The starting design is an 80-residue minibinder that lays its first helix across a mostly helical face of its target, an N-acetyltransferase domain-containing protein.

Target sequence: MNFNIRLAQINDLEAVLAIFNREIETGTANWRNTQLSLAEYQQWYADLLQDNFPLYVAVETTRQRIAGFADYSAFRSLVGYKQTVEHSVFIHPDFARQGLGKKLMQQLISHAKQQQIHVMVAAIDAENIASIQLHERLGFKQCGYMPQVGQKFAQWRDLVLLQLILDDHAPLN

Starting binder: MRLFKKKKGGEPTAEEQMLIMAMSAAQQAGLNATEEEAAEALKEMGWTKEKYDAYLKSKDKEEEDEAVAKKIKEVQERNA

The predicted pose of the binder on its target:
Amino acid sequence: MNFNIRLAQINDLEAVLAIFNREIETGTANWRNTQLSLAEYQQWYADLLQDNFPLYVAVETTRQRIAGFADYSAFRSLVGYKQTVEHSVFIHPDFARQGLGKKLMQQLISHAKQQQIHVMVAAIDAENIASIQLHERLGFKQCGYMPQVGQKFAQWRDLVLLQLILDDHAPLN
Amino acid sequence: MRLFKKKKGGEPTAEEQMLIMAMSAAQQAGLNATEEEAAEALKEMGWTKEKYDAYLKSKDKEEEDEAVAKKIKEVQERNA
């Protein structure tokens, strides 16, 4: 299968949301308990656009299906974190194991470097070994392990933090 | 992901969705547009709910997105 990576458009959001909500319902990659409406997701997308943060989609070229997406936004709201972002990547199960996570992450990393981001942070469920390994292959280093800080499906969830330092520059003024 | 911690209540209106479309078009063109610039561009182009509904059904979104981004760039340059 062939895929094209591009910035999302407003018409993509219904398909992106379907992937996001499926993970909420059945997975542990997202620790939310309730699904989002299209209206709520449109507002989230508006907030990304306002802050010049990217949402990338992977599009399967034959049927023009959204196969996955990735985004980043501020790690924390305080100004001292302005060059640090946290990202997410999600792959539709029908398109798993085709290297899309790597392609989407490479696009995010390129965008982050262009925007003078210094650090990218991944916050990953400790049981998601595939995602942890993907991030390590991309050069992320594990920098934290936080047992039982989350909960889903009536179970405590452990969090692994990984980071990628993108450059050796001094902070921007 | 920290979606919706900044609740504004309710569903986006057609006018708000048009603004999202215009901001998306600006991003695709590599512009760092403000909501005010995008709103001014849509007003000058005469966007209505009816035009937005047609846009959603059209096959030629790329051309319209480019036109919106071009207008936003004009507004930015005028206000610089």
């Amino acid at each position: 299968m062939n895929f094209n990576i591009r910035l999302a458009q407003i018409n993509d959001l219904e398909a992106v949301l379907a992937i996001f909500n499926r993970e909420i319902e059945t997975g542990t990659a997202n620790w939310r308990n309730t699904q989002l409406s299209l209206a709520e997701y449109q507002q989230w997308y508006a907030d990304l656009l306002q802050d010049n943060f990217p949402l990338y989609v992977a599009v399967e070229t034959t049927r023009q299906r959204i196969a996955g997406f990735a985004d980043y936004s501020a790690f924390r709201s305080l100004v001292g974190y302005k060059q640090t972002v946290e990202h997410s990547v999600f792959i539709h199960p029908d398109f798993a194991r085709q290297g899309l996570g790597k392609k989407l992450m490479q696009q995010l990393i390129s965008h982050a470097k262009q925007q003078q981001i210094h650090v990218m942070v991944a916050a990953i469920d400790a049981e998601n070994i595939a995602s942890i390994q993907l991030h390590e292959r991309l050069g992320f280093k594990q920098c934290g392990y936080m047992p039982q800080v989350g909960q889903k499906f009536a179970q405590w969830r452990d969090l692994v933090l990984l980071q990628l330092i993108l450059d050796d520059h001094a902070p921007l003024n | 992901m920290r979606l919706f911690k900044k609740k504004k209540g309710g569903e986006p209106t057609a006018e708000e969705q048009m603004l999202i479309m215009a901001m998306s078009a600006a991003q695709q063109a590599g512009l760092n547009a403000t909501e005010e610039e995008a709103a001014e561009a849509l007003k000058e182009m005469g966007w209505t709910k009816e035009k937005y509904d047609a846009y959603l059904k059209s096959k030629d979104k790329e051309e319209e997105d480019e036109a919106v981004a071009k207008k936003i760039k004009e507004v930015q340059e005028r206000n610089a």

On that helix, I20 sits against target I10, Q42, Y45 and A46, S24 hydrogen-bonds to target Y45, and M23 and Q27 meet target L49. The binder's loops add contacts through F4, E11, P12 and K61. All structures and outcomes here are computed predictions, with no experiment behind them.

The first candidate is L56Y, in binder helix 3, where the leucine only grazes target N11. Its predicted interface is likely better than that of the start. The tyrosine rests against target I10 and N11 and hydrogen-bonds to E14, so it probably helps by spanning a gap and delivering a hydroxyl to a carboxylate. L56Y is kept.

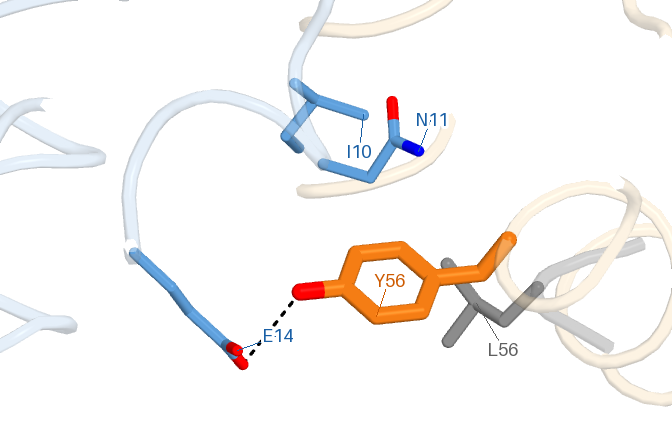
L56Y beside target I10, N11 and E14, with the old side chain gray, the new one orange and target residues blue. Each close-up shows one of several predicted models, with close polar atoms joined by dashes; the discussion ignores those that don't recur across predictions.

Next, K61N changes a loop lysine that lies against target N11. The variant behaves as an improved binder in the model. The asparagine only brushes target Q9 and N11, but the backbone of binder S58 now hydrogen-bonds to N11, and binder Y56 shifts its packing from target I10 to E14. The shorter residue may let the loop settle more closely. K61N is carried forward.

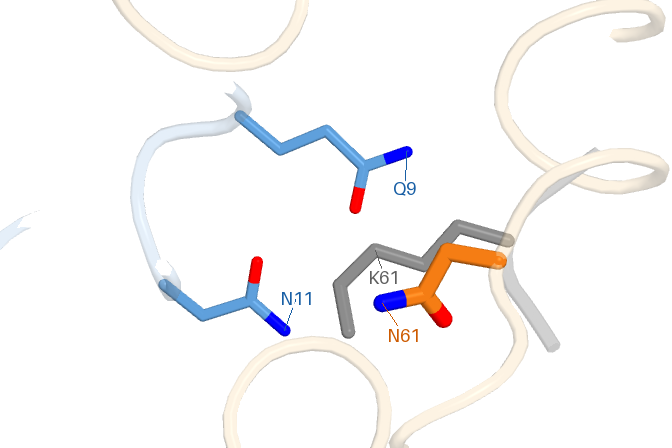
K61N with target Q9 and N11.

Q27R replaces a helix 1 glutamine that contacts target L7 and L49 and hydrogen-bonds to the backbone of target F53. Its predicted binding falls far below that of the best design so far. Arginine keeps the L49 and F53 interactions and adds a hydrogen bond to target N52, but loses L7. A long, charged side chain seems to fit this partly hydrophobic spot poorly despite the extra bond, and Q27 stays.

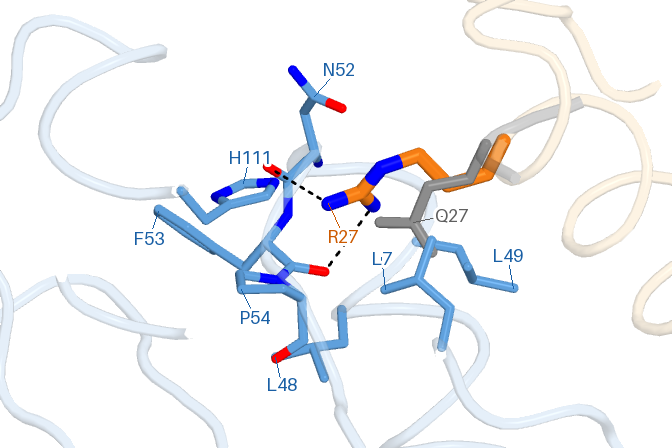
Q27R among target L7, L49, N52 and F53.

L3N/N32R alters two loop residues, neither in lasting contact with the target. The modelled interface likely improves on the best design so far. Binder N3 remains free, while R32 reaches target N52. That added reach is a plausible cause, though neither edit is tested alone. Both are kept.

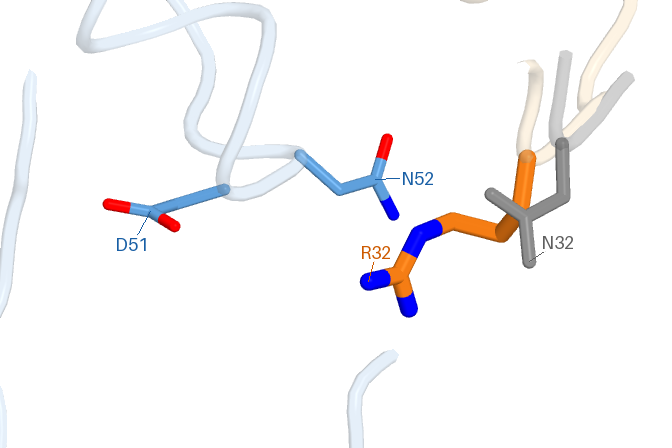
N32R near target D51 and N52.

Y56R swaps out the tyrosine that lies against target N11 and E14 and hydrogen-bonds to both, using its backbone for N11. This variant is predicted to be a compromised binder. Arginine might seem a natural partner for target E14, yet it forms no steady salt bridge and only skims N11, and binder S58 loses its bond to N11. The ring's packing apparently matters more than a matching charge, so Y56 remains.

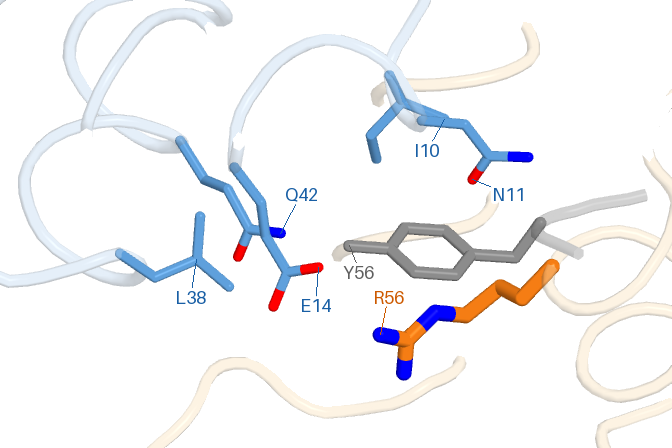
Y56R with target I10, N11 and E14.

M1S edits the binder's first residue, which has no stable target contact. Its expected binding parallels that of the best design so far. The serine makes only a glancing contact with target A74, consistent with a loose chain end, and is not adopted here.

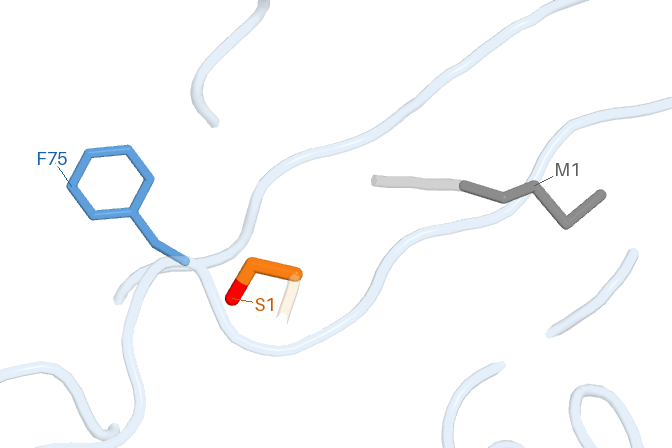
M1S near target F75, with the old binder laid onto the new pose.

F4T removes a loop phenylalanine nestled among target L36, E40, Y41 and W44. The computed interface is likely equal to that of the best design so far. Threonine holds no steady contact, so the aromatic cluster may contribute less than its appearance suggests, perhaps because this end of the binder is mobile. F4 stays.

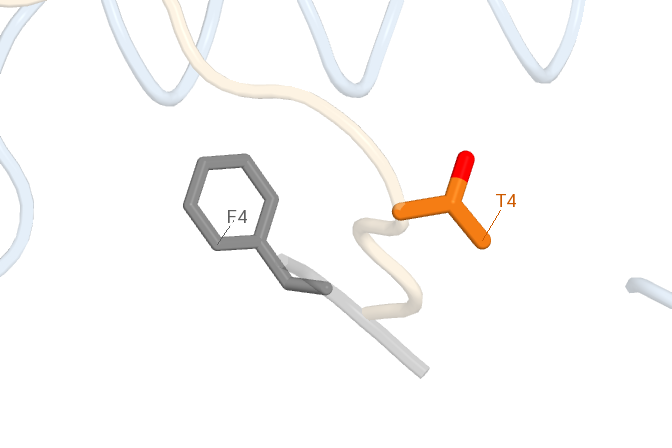
F4T, with the old binder laid onto the new pose and no target residue close enough to draw.

R32D/Y56A changes both the arginine against target N52 and the tyrosine bonded to target N11 and E14. In the model, it behaves as a severely compromised binder. The new residues scarcely reach N52 and N11, and helix 1 suffers too: binder Q17 leaves target I10 and Q42, and binder Q28 leaves target L7. Losing the tyrosine probably contributes, given Y56R, but the charge reversal's share cannot be separated out. Neither edit is kept.

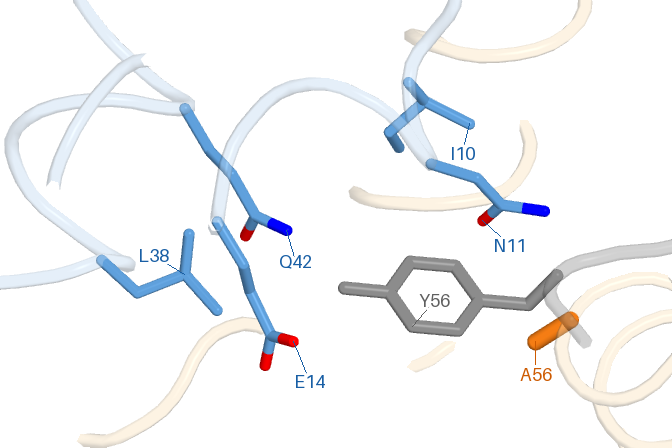
Y56A with target I10, N11 and E14.

M1S/Q17L pairs the serine at the unengaged chain end with a change to a helix 1 glutamine that touches target I10 and Q42. Its predicted binding outperforms the best design so far. Leucine keeps both partners, binder Y52 joins in against target I10, and S1 brushes target N30, E86 and S88. Since M1S alone makes little difference, Q17L is the likelier cause, presumably by giving I10 a nonpolar neighbor. Both edits go forward.

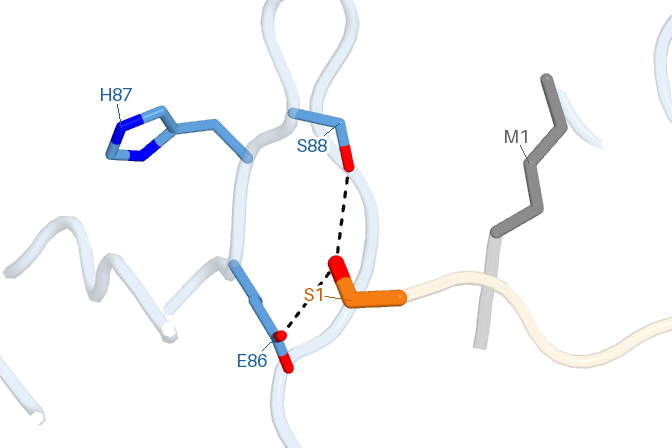
M1S near target E86, H87 and S88, with the old binder laid onto the new pose.

F4L puts an aliphatic side chain in place of the ring, which now contacts target R32, L36, Y41 and W44. The predicted interface likely matches that of the best design so far. Leucine, like threonine, finds no lasting partner, again suggesting that these contacts are dispensable. The edit is set aside.

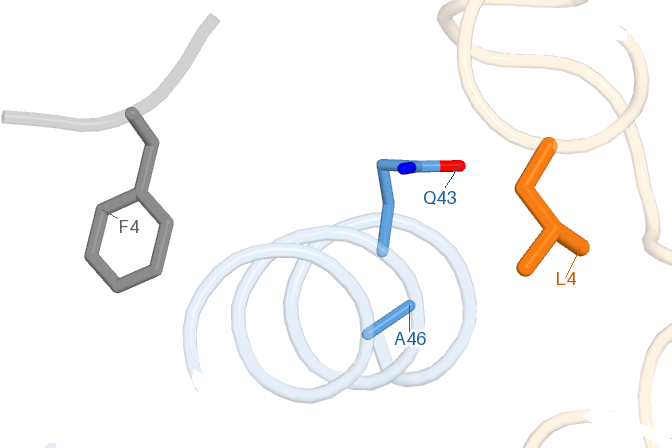
F4L near target Q43 and A46, with the old binder laid onto the new pose.

I20N/S58N changes the helix 1 isoleucine seated among target I10, Q42, Y45 and A46, plus the loop serine whose backbone bonds to target N11. The variant is modelled as a much weaker binder. N58 preserves the backbone bond. N20 gains a hydrogen bond to the backbone of target Q42 but loses Y45, and binder L17 comes off target I10. A polar amide in this hydrophobic patch is the likelier problem, although the pair does not isolate it. Both edits are dropped.

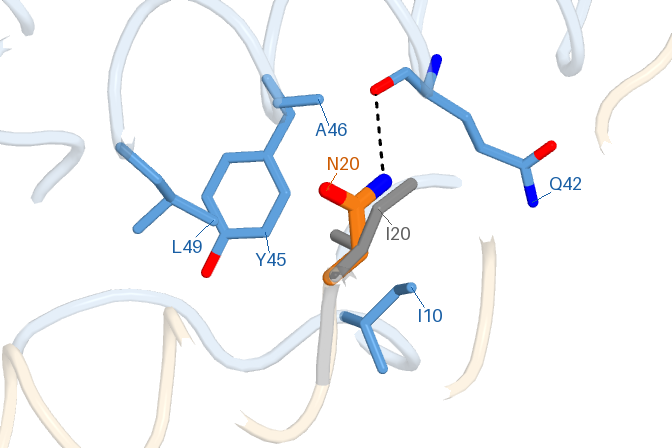
I20N among target I10, Q42, Y45 and A46.

K6A/L17Y replaces a loop lysine that grazes target E40 and the leucine against target I10 and Q42. Its computed binding underperforms the best design so far. A6 settles against target E40, and Y17 keeps the leucine's partners while hydrogen-bonding to Q42, but binder I20 loses its own contact with Q42. The larger ring may crowd that neighbor, though K6A could also be responsible. Neither is retained.

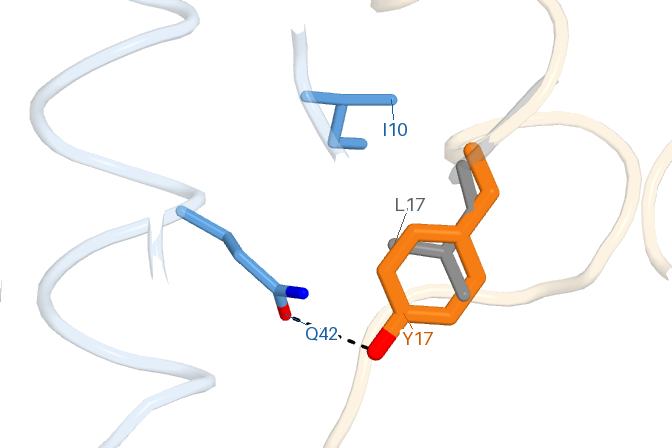
L17Y with target I10 and Q42.

F4N/E35L changes the phenylalanine against target R32, L36, Y41 and W44, along with a helix 2 glutamate touching target Q50. The modelled interface is likely on a par with the best design so far. N4 has no steady partner, while L35 still meets Q50, which suggests that contact needs no charge. The pair is not carried forward.

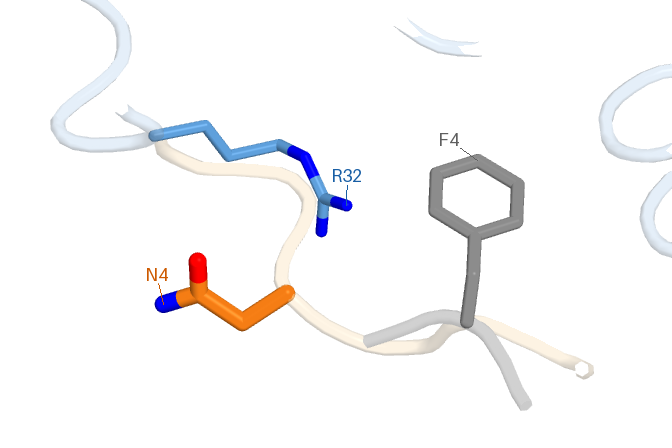
F4N near target R32, with the old binder laid onto the new pose.

R2K/S24A edits a loop arginine that lies against target F20 and W44 and forms a salt bridge with D71. It also changes the helix 1 serine that contacts target Y45 and L49 and hydrogen-bonds to Y45 and the A8 backbone. The variant is predicted to bind about as well as the best design so far. K2 merely brushes target R32, while A24 keeps the packing without the hydrogen bonds. Unless the edits offset each other, those polar interactions seem to add little. Neither edit is adopted.

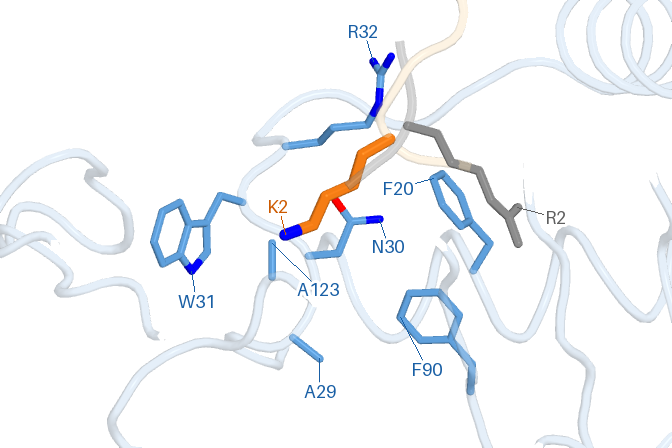
R2K with target F20, N30, W31 and R32.

K7S shortens a loop lysine in faint contact with target Q43. Its expected binding is level with the best design so far. Serine sits more snugly against Q43, but this peripheral contact is probably too small to matter, and K7 stays.

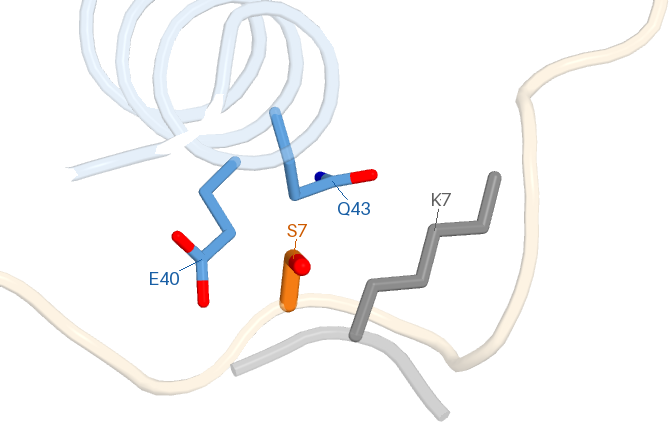
K7S beside target E40 and Q43.

The best design overall is M1S/L3N/Q17L/N32R/L56Y/K61N, which is predicted to bind far better than the start and has a confidently modelled interface.

Final binder: SRNFKKKKGGEPTAEELMLIMAMSAAQQAGLRATEEEAAEALKEMGWTKEKYDAYYKSKDNEEEDEAVAKKIKEVQERNA

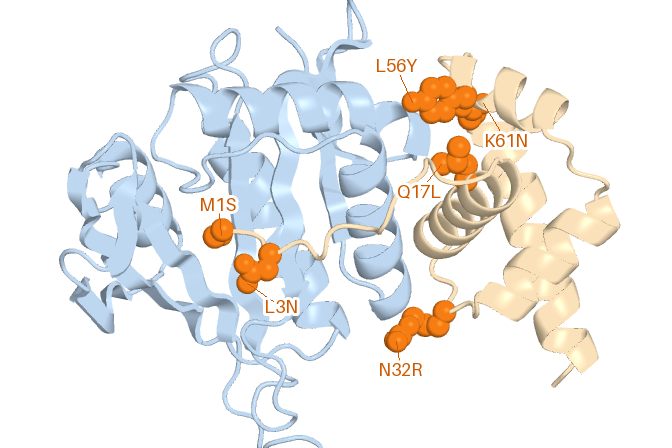
The final complex, with the target pale blue, the binder pale orange and side chains that differ from the start as orange spheres.

For this target, the predictions favor a binder anchored by helix 1, with aliphatic L17 and I20 over the patch around target I10, Q42 and Y45, and Q27 linking target L7 and L49 with the F53 backbone. A small residue, serine or alanine, serves at binder position 24. At target N11 and E14, they favor a tyrosine at binder position 56, supported by the S58 backbone and by asparagine rather than lysine at 61. Binder R32 may add support at target N52.

The predictions argue against arginine at binder position 27 or 56 and, less certainly because the edits come in pairs, against asparagine at 20, tyrosine at 17, aspartate at 32 and alanine at 56. The binder's N-terminal loop appears largely tolerant, even where its modelled contacts look substantial.